# Mutating a nanobody against a DUF4298 protein

A glutamate sits on a helix of our target, carrying its negative charge among oily leucine, isoleucine and phenylalanine neighbors. The target is a DUF4298 domain-containing protein from Chloroflexota, possibly just one domain of it, and the binder is a nanobody. The structures and binding effects here may be plausible, but all are computed rather than measured.

Target sequence: MLKVQIKEEYADILDPLQESVDEALHRYALEKVQTRILELEQRAQDWEERYGCSYDLFAYRTATDEEYVKQLDASAATQQWEGDLISWEFDTEALREWRRHLQKLLIK

Starting nanobody: QVQLQESGGGLVQPGGSLRLSCAASGTTLSLHLNGWYRQAPGKERELVASITSKGRTYYAESVEGRFTISRDNVKNTLYLQMNSLKPEDTAMYYCRDYRTDSWGQGTQVTVSS

Predicted complex (target, then binder):
Amino acid sequence: MLKVQIKEEYADILDPLQESVDEALHRYALEKVQTRILELEQRAQDWEERYGCSYDLFAYRTATDEEYVKQLDASAATQQWEGDLISWEFDTEALREWRRHLQKLLIK
Amino acid sequence: QVQLQESGGGLVQPGGSLRLSCAASGTTLSLHLNGWYRQAPGKERELVASITSKGRTYYAESVEGRFTISRDNVKNTLYLQMNSLKPEDTAMYYCRDYRTDSWGQGTQVTVSS
């Protein structure tokens, strides 16, 4: 259990205090988590539009298909694909983590 | 046959430093994207740092400014310098060569007071 200080002026407005604070924090946490998930889902969609495939397929092809890599290296639009693969991997990990946060909030 | 061998893990106090090494044979690390991953008990493996074939480096936000990935192309060895270690850095650390999708056996890093 974490403890935080709350301004006394809120105690006169929020009654019962504990339940009111718990509900406000729950609403705010849900909003924050949902906003972050939407941002990450948009970035995932942008990656998929850029490369025409899912992250899993992109990672597989770049690891195994030399001709595909040659095509990526040959275009100014895709020559940075190594950095994009790394960034996409981080976005994929982040999306998974934030979806776990959402699941925990909805279960409670 | 591609082989990756991690070393340099151990027990260290919070605020301490470790340098991980990954010696490679059967592949040339400088031609490929390479990375370090870690897995704590009960968690999924996560990307920590990557270095591209051209030498650009990328880091997870949780380690940015504290960890440095590097590669010695003569020794065909990947490194991870870990400074300002925290208990949450405790994990098994793995190196990976993306091109061959090869992984090392792992080296344990434990940060405990």
């Amino acid at each position: 259990m974490l403890k935080v200080q709350i301004k006394e002026e809120y105690a006169d407005i929020l009654d019962p205090l504990q339940e009111s604070v718990d509900e406000a924090l729950h609403r705010y946490a849900l909003e924050k988590v949902q906003t972050r998930i939407l941002e990450l889902e948009q970035r995932a969609q942008d990656w998929e539009e850029r490369y025409g495939c899912s992250y899993d397929l992109f990672a597989y092809r770049t690891a195994t298909d030399e001709e595909y890599v040659k095509q990526l290296d040959a275009s100014a639009a895709t020559q940075q694909w190594e950095g994009d693969l790394i960034s996409w991997e981080f976005d994929t990990e982040a999306l998974r983590e934030w979806r776990r946060h959402l699941q925990k909030l909805l279960i409670k | 046959q591609v082989q990756l061998q991690e070393s340099g893990g151990g027990l260290v106090q919070p605020g301490g430093s470790l340098r991980l090494s990954c010696a490679a044979s059967g592949t040339t690390l400088s031609l490929h994207l390479n990375g370090w991953y870690r897995q704590a008990p009960g968690k999924e493996r996560e990307l920590v740092a990557s270095i591209t074939s051209k030498g650009r480096t990328y880091y997870a936000e949780s380690v940015e400014g504290r960890f440095t990935i590097s590669r010695d192309n003569v020794k065909n060895t990947l490194y991870l310098q870990m400074n300002s270690l925290k208990p949450e850095d405790t994990a098994m650390y793995y190196c990976r060569d993306y091109r061959t999708d090869s992984w090392g056996q792992g080296t344990q890093v434990t940060v405990s007071s």

Numbering runs sequentially along each chain, with no antibody scheme, which makes that glutamate the target's Glu89. Every mutation is in the nanobody, and each design is built on and compared with the best so far, called the template.

## Tyr59Asp

Q: What does Tyr59Asp do in CDR2?

A: It underperforms in silico. Both residues only graze the target's Phe90, so the contacts don't explain the drop.

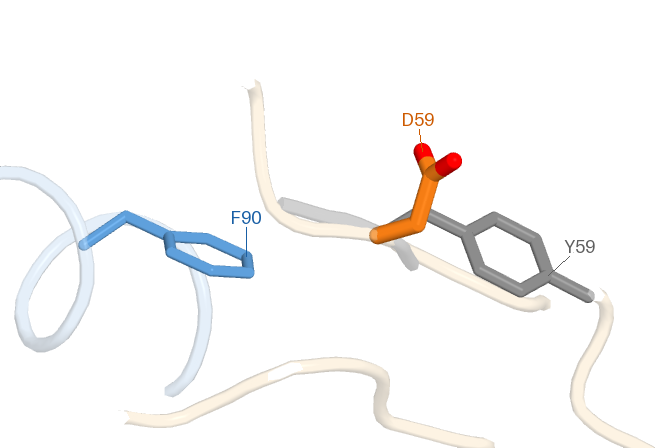
Tyr59Asp near Phe90, with the old side chain gray, the new one orange and target residues blue. Here and below, any dashes link polar atoms that lie close in one sampled model; the text goes by what most predictions agree on, which may be fewer bonds.

## Ser53Met

Q: How does Ser53Met fare in the same loop?

A: Predicted affinity is far lower, and no reliable pose emerges. Serine hydrogen-bonds to the target's Glu82 through both side chain and backbone. Methionine lacks the hydroxyl and may be too long.

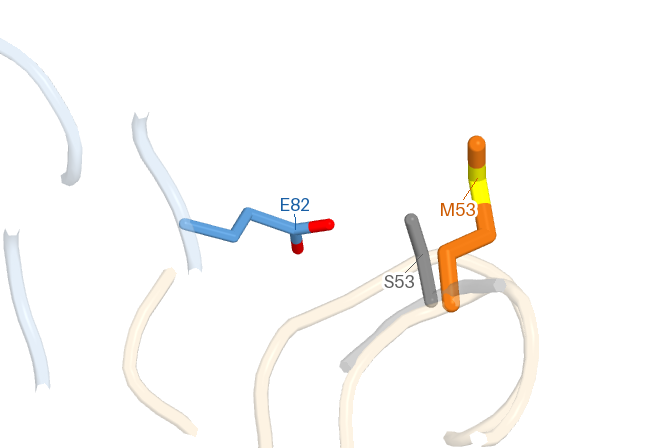
Ser53Met near the target's Glu82, overlaid on the template's pose.

## Tyr98Phe

Q: What follows from Tyr98Phe in CDR3?

A: The design underperforms badly in silico, with no dependable placement. Only a hydroxyl is removed, which suggests that tyrosine's hydrogen bond to the target's Glu89 matters.

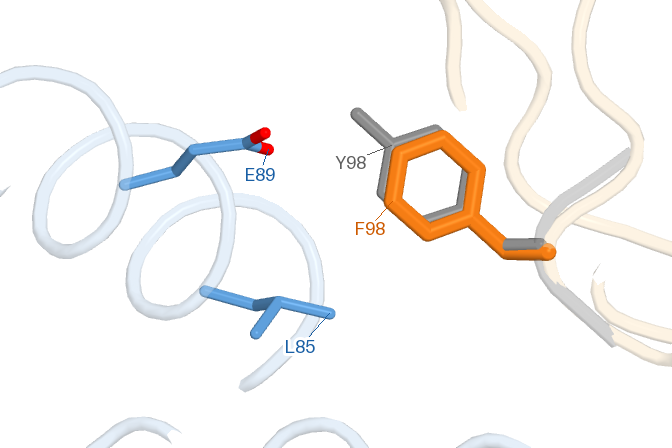
Tyr98Phe near the target's Leu85 and Glu89, overlaid on the template's pose.

## Thr52Ile + Tyr58Leu + Arg99Lys

Q: How do these conservative swaps in CDR2 and CDR3 combine?

A: Predicted affinity falls sharply, and the pose becomes uncertain. In the template, Thr52 rests against the target's Glu82 and Tyr58 covers its Gly83 and Ile86. Arg99 bonds to the target's Ala63 backbone and pairs with its Glu66. This design alone cannot apportion blame.

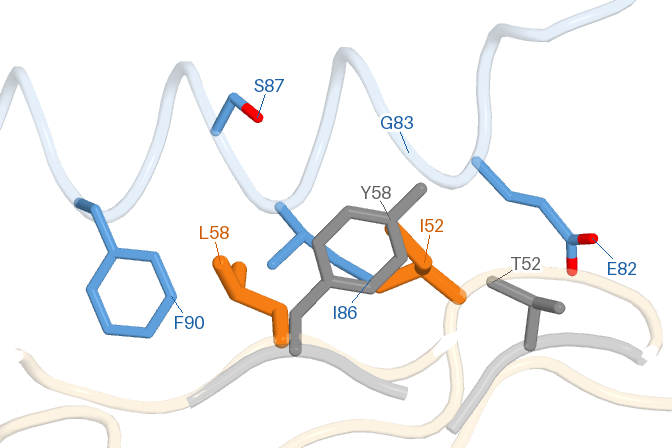
Tyr58Leu and Thr52Ile near the target's Glu82, Gly83 and Ile86, overlaid on the template's pose.

## Ser53Leu + Tyr58Asp + Tyr98Met

Q: What happens when these three hydroxyl-bearing residues change together?

A: The result heavily underperforms in silico and has no trustworthy pose. It gives up the hydroxyls that bond to the target's Glu82 and Glu89, and trades the ring over its Ile86 for a negative charge. Any of these could contribute.

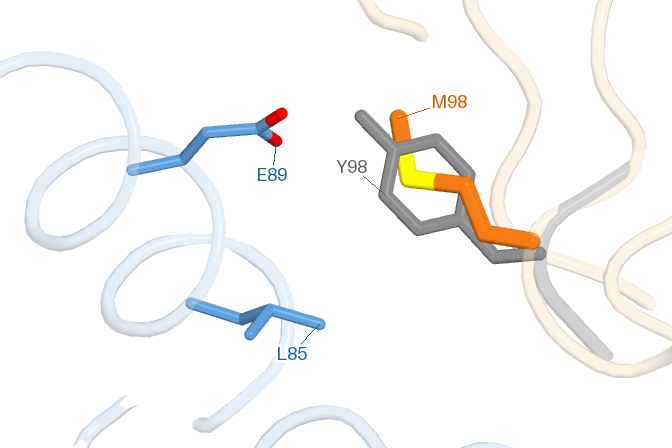
Tyr98Met near the target's Leu85 and Glu89, overlaid on the template's pose.

## Leu33Ser + Lys54Arg + Tyr59Pro

Q: How does this set, spanning CDR1 and CDR2, compare?

A: Predicted affinity is much lower, with the docking unresolved. Leu33 nestles against the target's Leu85 and Ile86, while Lys54 and Tyr59 only skim the surface. Lost hydrophobic contact or a proline-distorted backbone could be responsible.

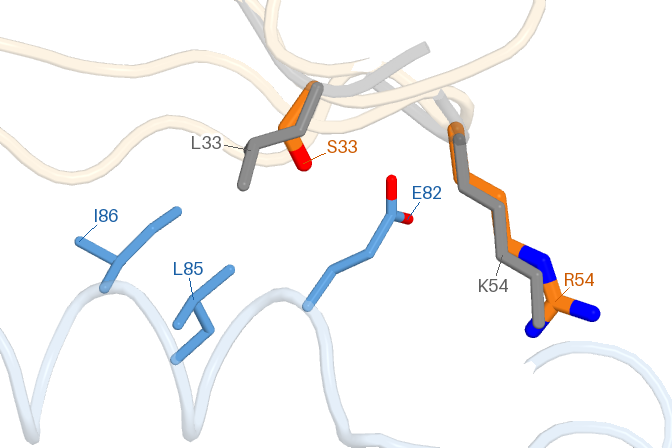
Leu33Ser and Lys54Arg near the target's Glu82, Leu85 and Ile86, overlaid on the template's pose.

## Tyr58Leu

Q: What does Tyr58Leu do by itself?

A: It underperforms by a wide margin in silico, leaving no convincing pose. The target's Gly83 has no side chain, and a flat ring probably covers that spot and nearby Ile86 better than branched leucine can.

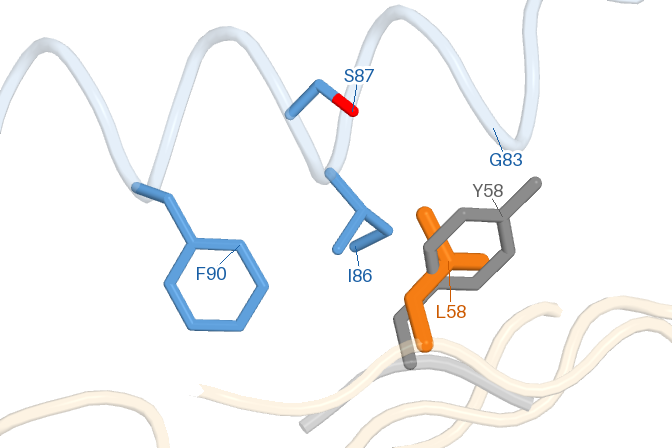
Tyr58Leu near the target's Gly83, Ile86, Ser87 and Phe90.

## Ser53Tyr

Q: How does Ser53Tyr, a different hydroxyl, compare?

A: Predicted affinity drops steeply, and the nanobody cannot be placed reliably. Tyrosine probably holds its hydroxyl too far out to copy serine's bond to the target's Glu82. As with methionine, bulk may also hurt.

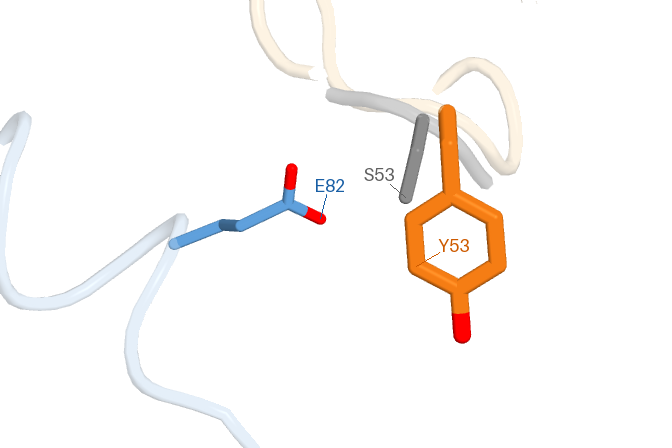
Ser53Tyr near the target's Glu82, overlaid on the template's pose.

## Tyr58Arg

Q: What is the effect of Tyr58Arg?

A: It underperforms in silico. Arginine keeps contact with the target's Ile86 and hydrogen-bonds to its Ser87, but leaves Gly83. The nanobody's Leu47 and Tyr98 also close in on Ile86, yet these gains apparently don't replace the ring.

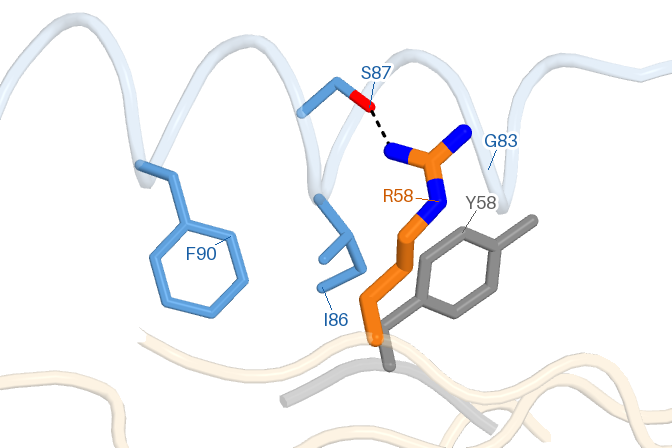
Tyr58Arg near the target's Gly83, Ile86, Ser87 and Phe90.

## Leu33Arg

Q: What does Leu33Arg do in CDR1?

A: Predicted affinity is about unchanged, so the template stays. Arginine gives up the target's Leu85 but keeps Ile86, adds a salt bridge to Glu89, and meets Glu82 through packing and a backbone hydrogen bond. The gains may be offset by the cost of partly burying a charge.

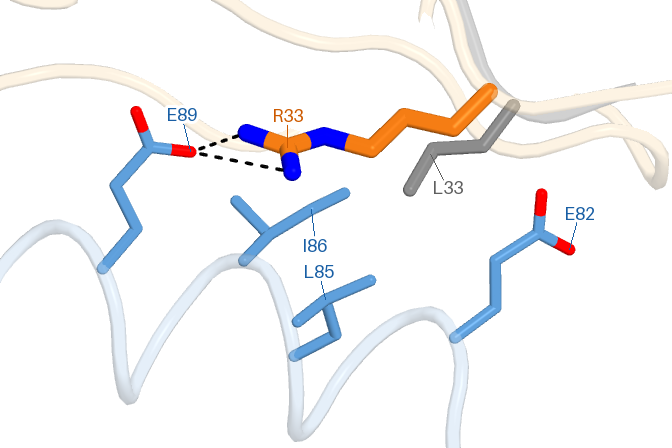
Leu33Arg near the target's Glu82, Leu85, Ile86 and Glu89.

## Tyr98Arg

Q: And what does Tyr98Arg do in CDR3?

A: It outperforms in silico and becomes the new template. Tyrosine's hydrogen bond to the target's Glu89 gives way to a salt bridge, while arginine also lies against its Leu85 and hydrogen-bonds to its Tyr55. A long stem with a charged tip seems to suit an acid with oily neighbors.

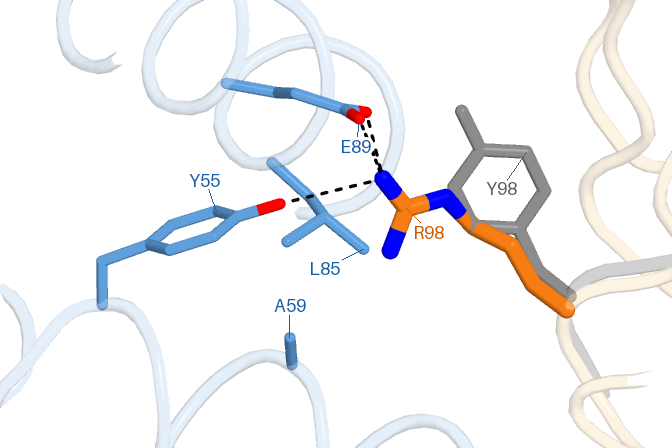
Tyr98Arg near the target's Tyr55, Leu85 and Glu89.

## Leu33Tyr + Thr52Tyr + Arg98Met

Q: How do two added rings and a methionine fare?

A: Predicted affinity is far lower, without a credible pose. Methionine cannot form a salt bridge with the target's Glu89. The rings may also crowd its Glu82, which both Leu33 and Thr52 touch in this template.

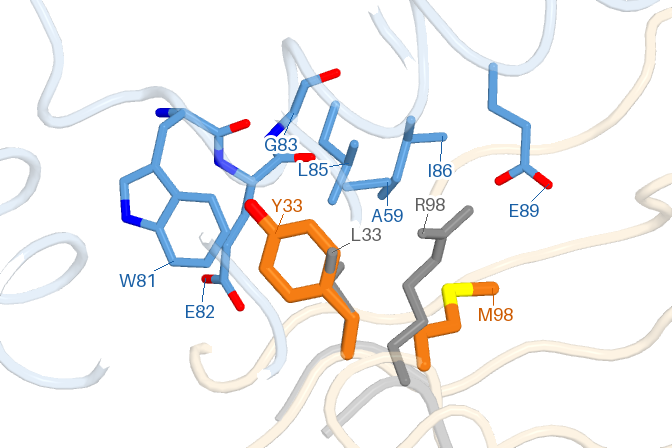
Leu33Tyr and Arg98Met near the target's Glu82, Ile86 and Glu89, overlaid on the template's pose.

## Ser50Asp + Tyr59Gln + Arg99Thr

Q: What comes of these polar replacements in CDR2 and CDR3?

A: They underperform severely in silico. Like serine, Asp50 touches the target's Ile86, but it brings a negative charge close to Glu89. Thr99 loses arginine's bonds to the target's Ala63 and Glu66, while position 59 still only brushes Phe90. Repulsion and lost bonds are both plausible causes.

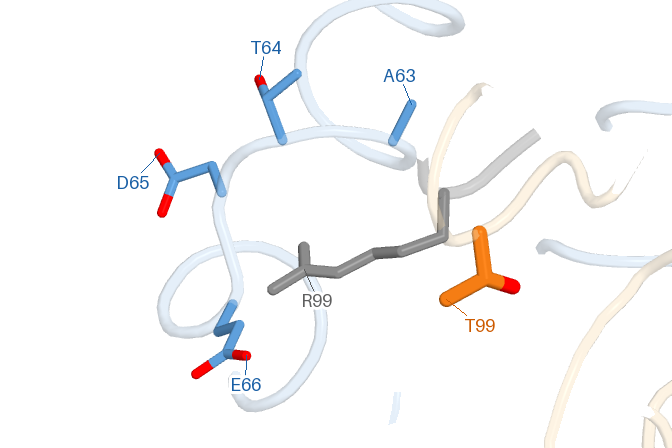
Arg99Thr near the target's Ala63 and Glu66.

## Leu33Lys

Q: What does Leu33Lys do on this template?

A: Predicted affinity is much lower. Lysine keeps the target's Ile86, trades Glu82 for Leu85 and forms a salt bridge with Glu89, while the nanobody's Arg98 loses its contact with Leu85. The two positive side chains may compete, a problem Leu33Arg did not face beside Tyr98.

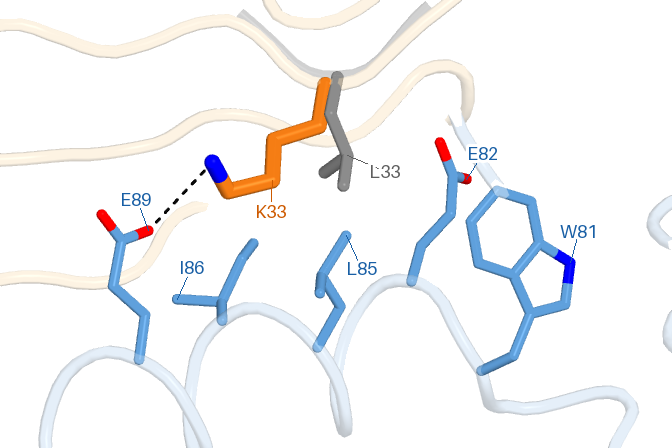
Leu33Lys near the target's Glu82, Leu85, Ile86 and Glu89.

## Leu33Ala + Ser53Thr + Arg56Glu

Q: How does this combination across CDR1 and CDR2 perform?

A: It outperforms in silico, and all three mutations join the template. Ala33 keeps the target's Ile86 but releases Glu82. Thr53 preserves serine's hydrogen bonding to Glu82 and adds packing there. Position 56 makes no lasting contact either way.

The nanobody's His32 now bonds to the target's Thr62 backbone and settles against its Ala63 and Trp81. Smaller alanine may let the loop shift, but no single mutation can be credited.

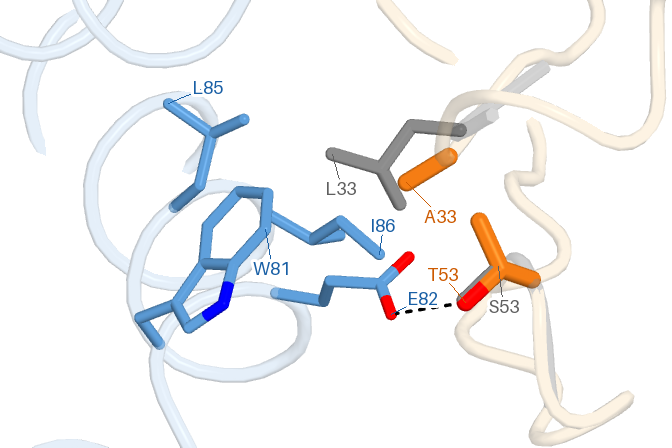
Leu33Ala and Ser53Thr near the target's Trp81, Glu82, Leu85 and Ile86.

## His32Asn + Tyr58His + Tyr59Ser

Q: What happens when these ring-bearing residues become smaller?

A: Predicted affinity plunges. Asn32 loses histidine's contacts and only grazes the target's Glu82, while positions 58 and 59 lose steady contact. Ala33 gains a hold on Glu82, but the framework's Glu44 loses its salt bridge to the target's Arg96, and Tyr37 stops packing against Glu89. Such scattered changes suggest the whole nanobody shifts.

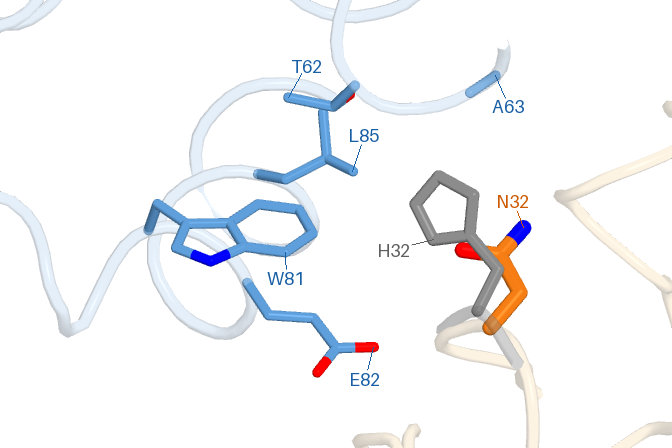
His32Asn near the target's Thr62, Ala63, Trp81 and Glu82.

## Ser30Glu + Thr52Asn + Arg98Phe

Q: How does this set, with one mutation per CDR, compare?

A: It greatly underperforms in silico, and no pose is dependable. Ser30 has no stable contact to lose, whereas Thr52 leans on the target's Glu82. Phenylalanine cannot pair with its Glu89 as arginine does, a likely contributor given Tyr98Phe.

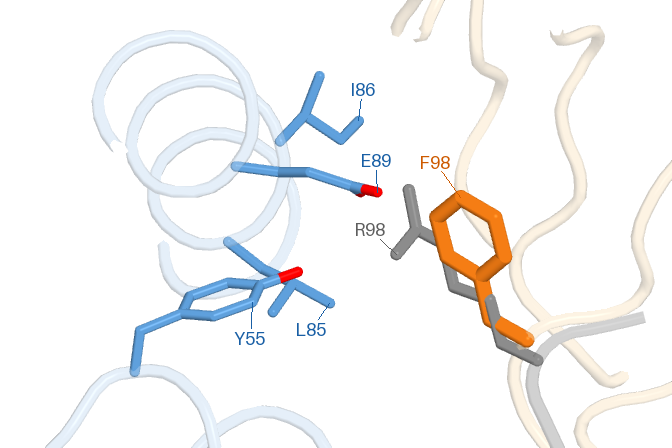
Arg98Phe near the target's Leu85 and Glu89, overlaid on the template's pose.

## Arg98Tyr

Q: What does returning to tyrosine with Arg98Tyr do?

A: Predicted affinity is lower. Arginine's salt bridge to the target's Glu89 and packing against Leu85 dwindle to glancing contacts. The nanobody's Arg99 engages the target's Ala63, but His32 loses its hold on Thr62, Ala63 and Trp81. Arg98 may therefore help support CDR1's position too.

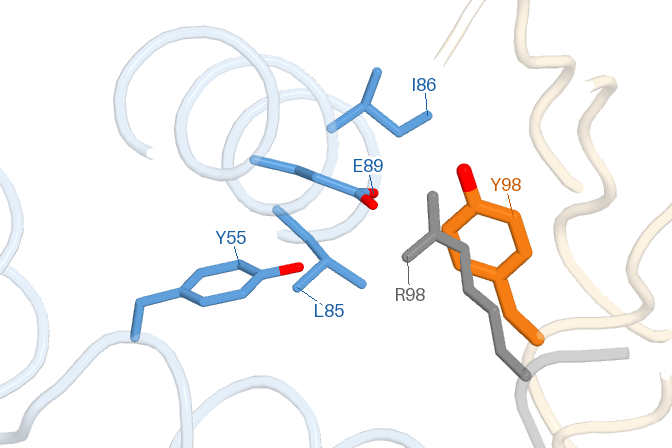
Arg98Tyr near the target's Tyr55, Leu85, Ile86 and Glu89.

## What this target wants

The best design carries Leu33Ala + Ser53Thr + Arg56Glu + Tyr98Arg. It far outperforms the starting nanobody in silico, and its interface is predicted with confidence.

Final nanobody: QVQLQESGGGLVQPGGSLRLSCAASGTTLSLHANGWYRQAPGKERELVASITTKGETYYAESVEGRFTISRDNVKNTLYLQMNSLKPEDTAMYYCRDRRTDSWGQGTQVTVSS

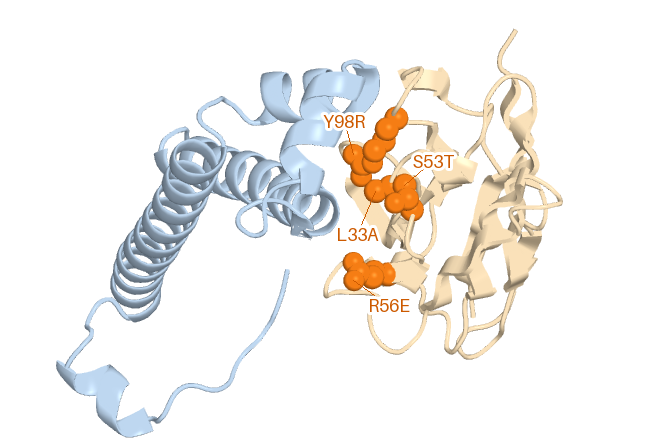
The final complex, with the target pale blue, the nanobody pale orange and side chains that differ from the start as orange spheres.

The predictions favor surrounding the target's Glu89 with hydrogen-bond donors and positive charge, supplied here by the nanobody's Tyr37, Arg96 and Arg98. At position 98, arginine does best and also covers the target's Leu85. The target's Glu82 favors a small hydroxyl side chain at position 53, with Thr52 alongside, and its Gly83 and Ile86 favor tyrosine at 58.

Alanine works at 33 in the final combination, where His32 reaches the target's Thr62, Ala63 and Trp81. The framework contributes too, though it was never mutated: Leu47 and Ala60 meet the target's Phe90, and Glu44 pairs with the target's Arg96.

The predictions disfavor bulk at 53, replacing Tyr58, purely hydrophobic side chains at 98, lysine at 33 beside Arg98, and aspartate at 59. An acid at 50, close to the target's Glu89, is also suspect, though it was only tested in combination.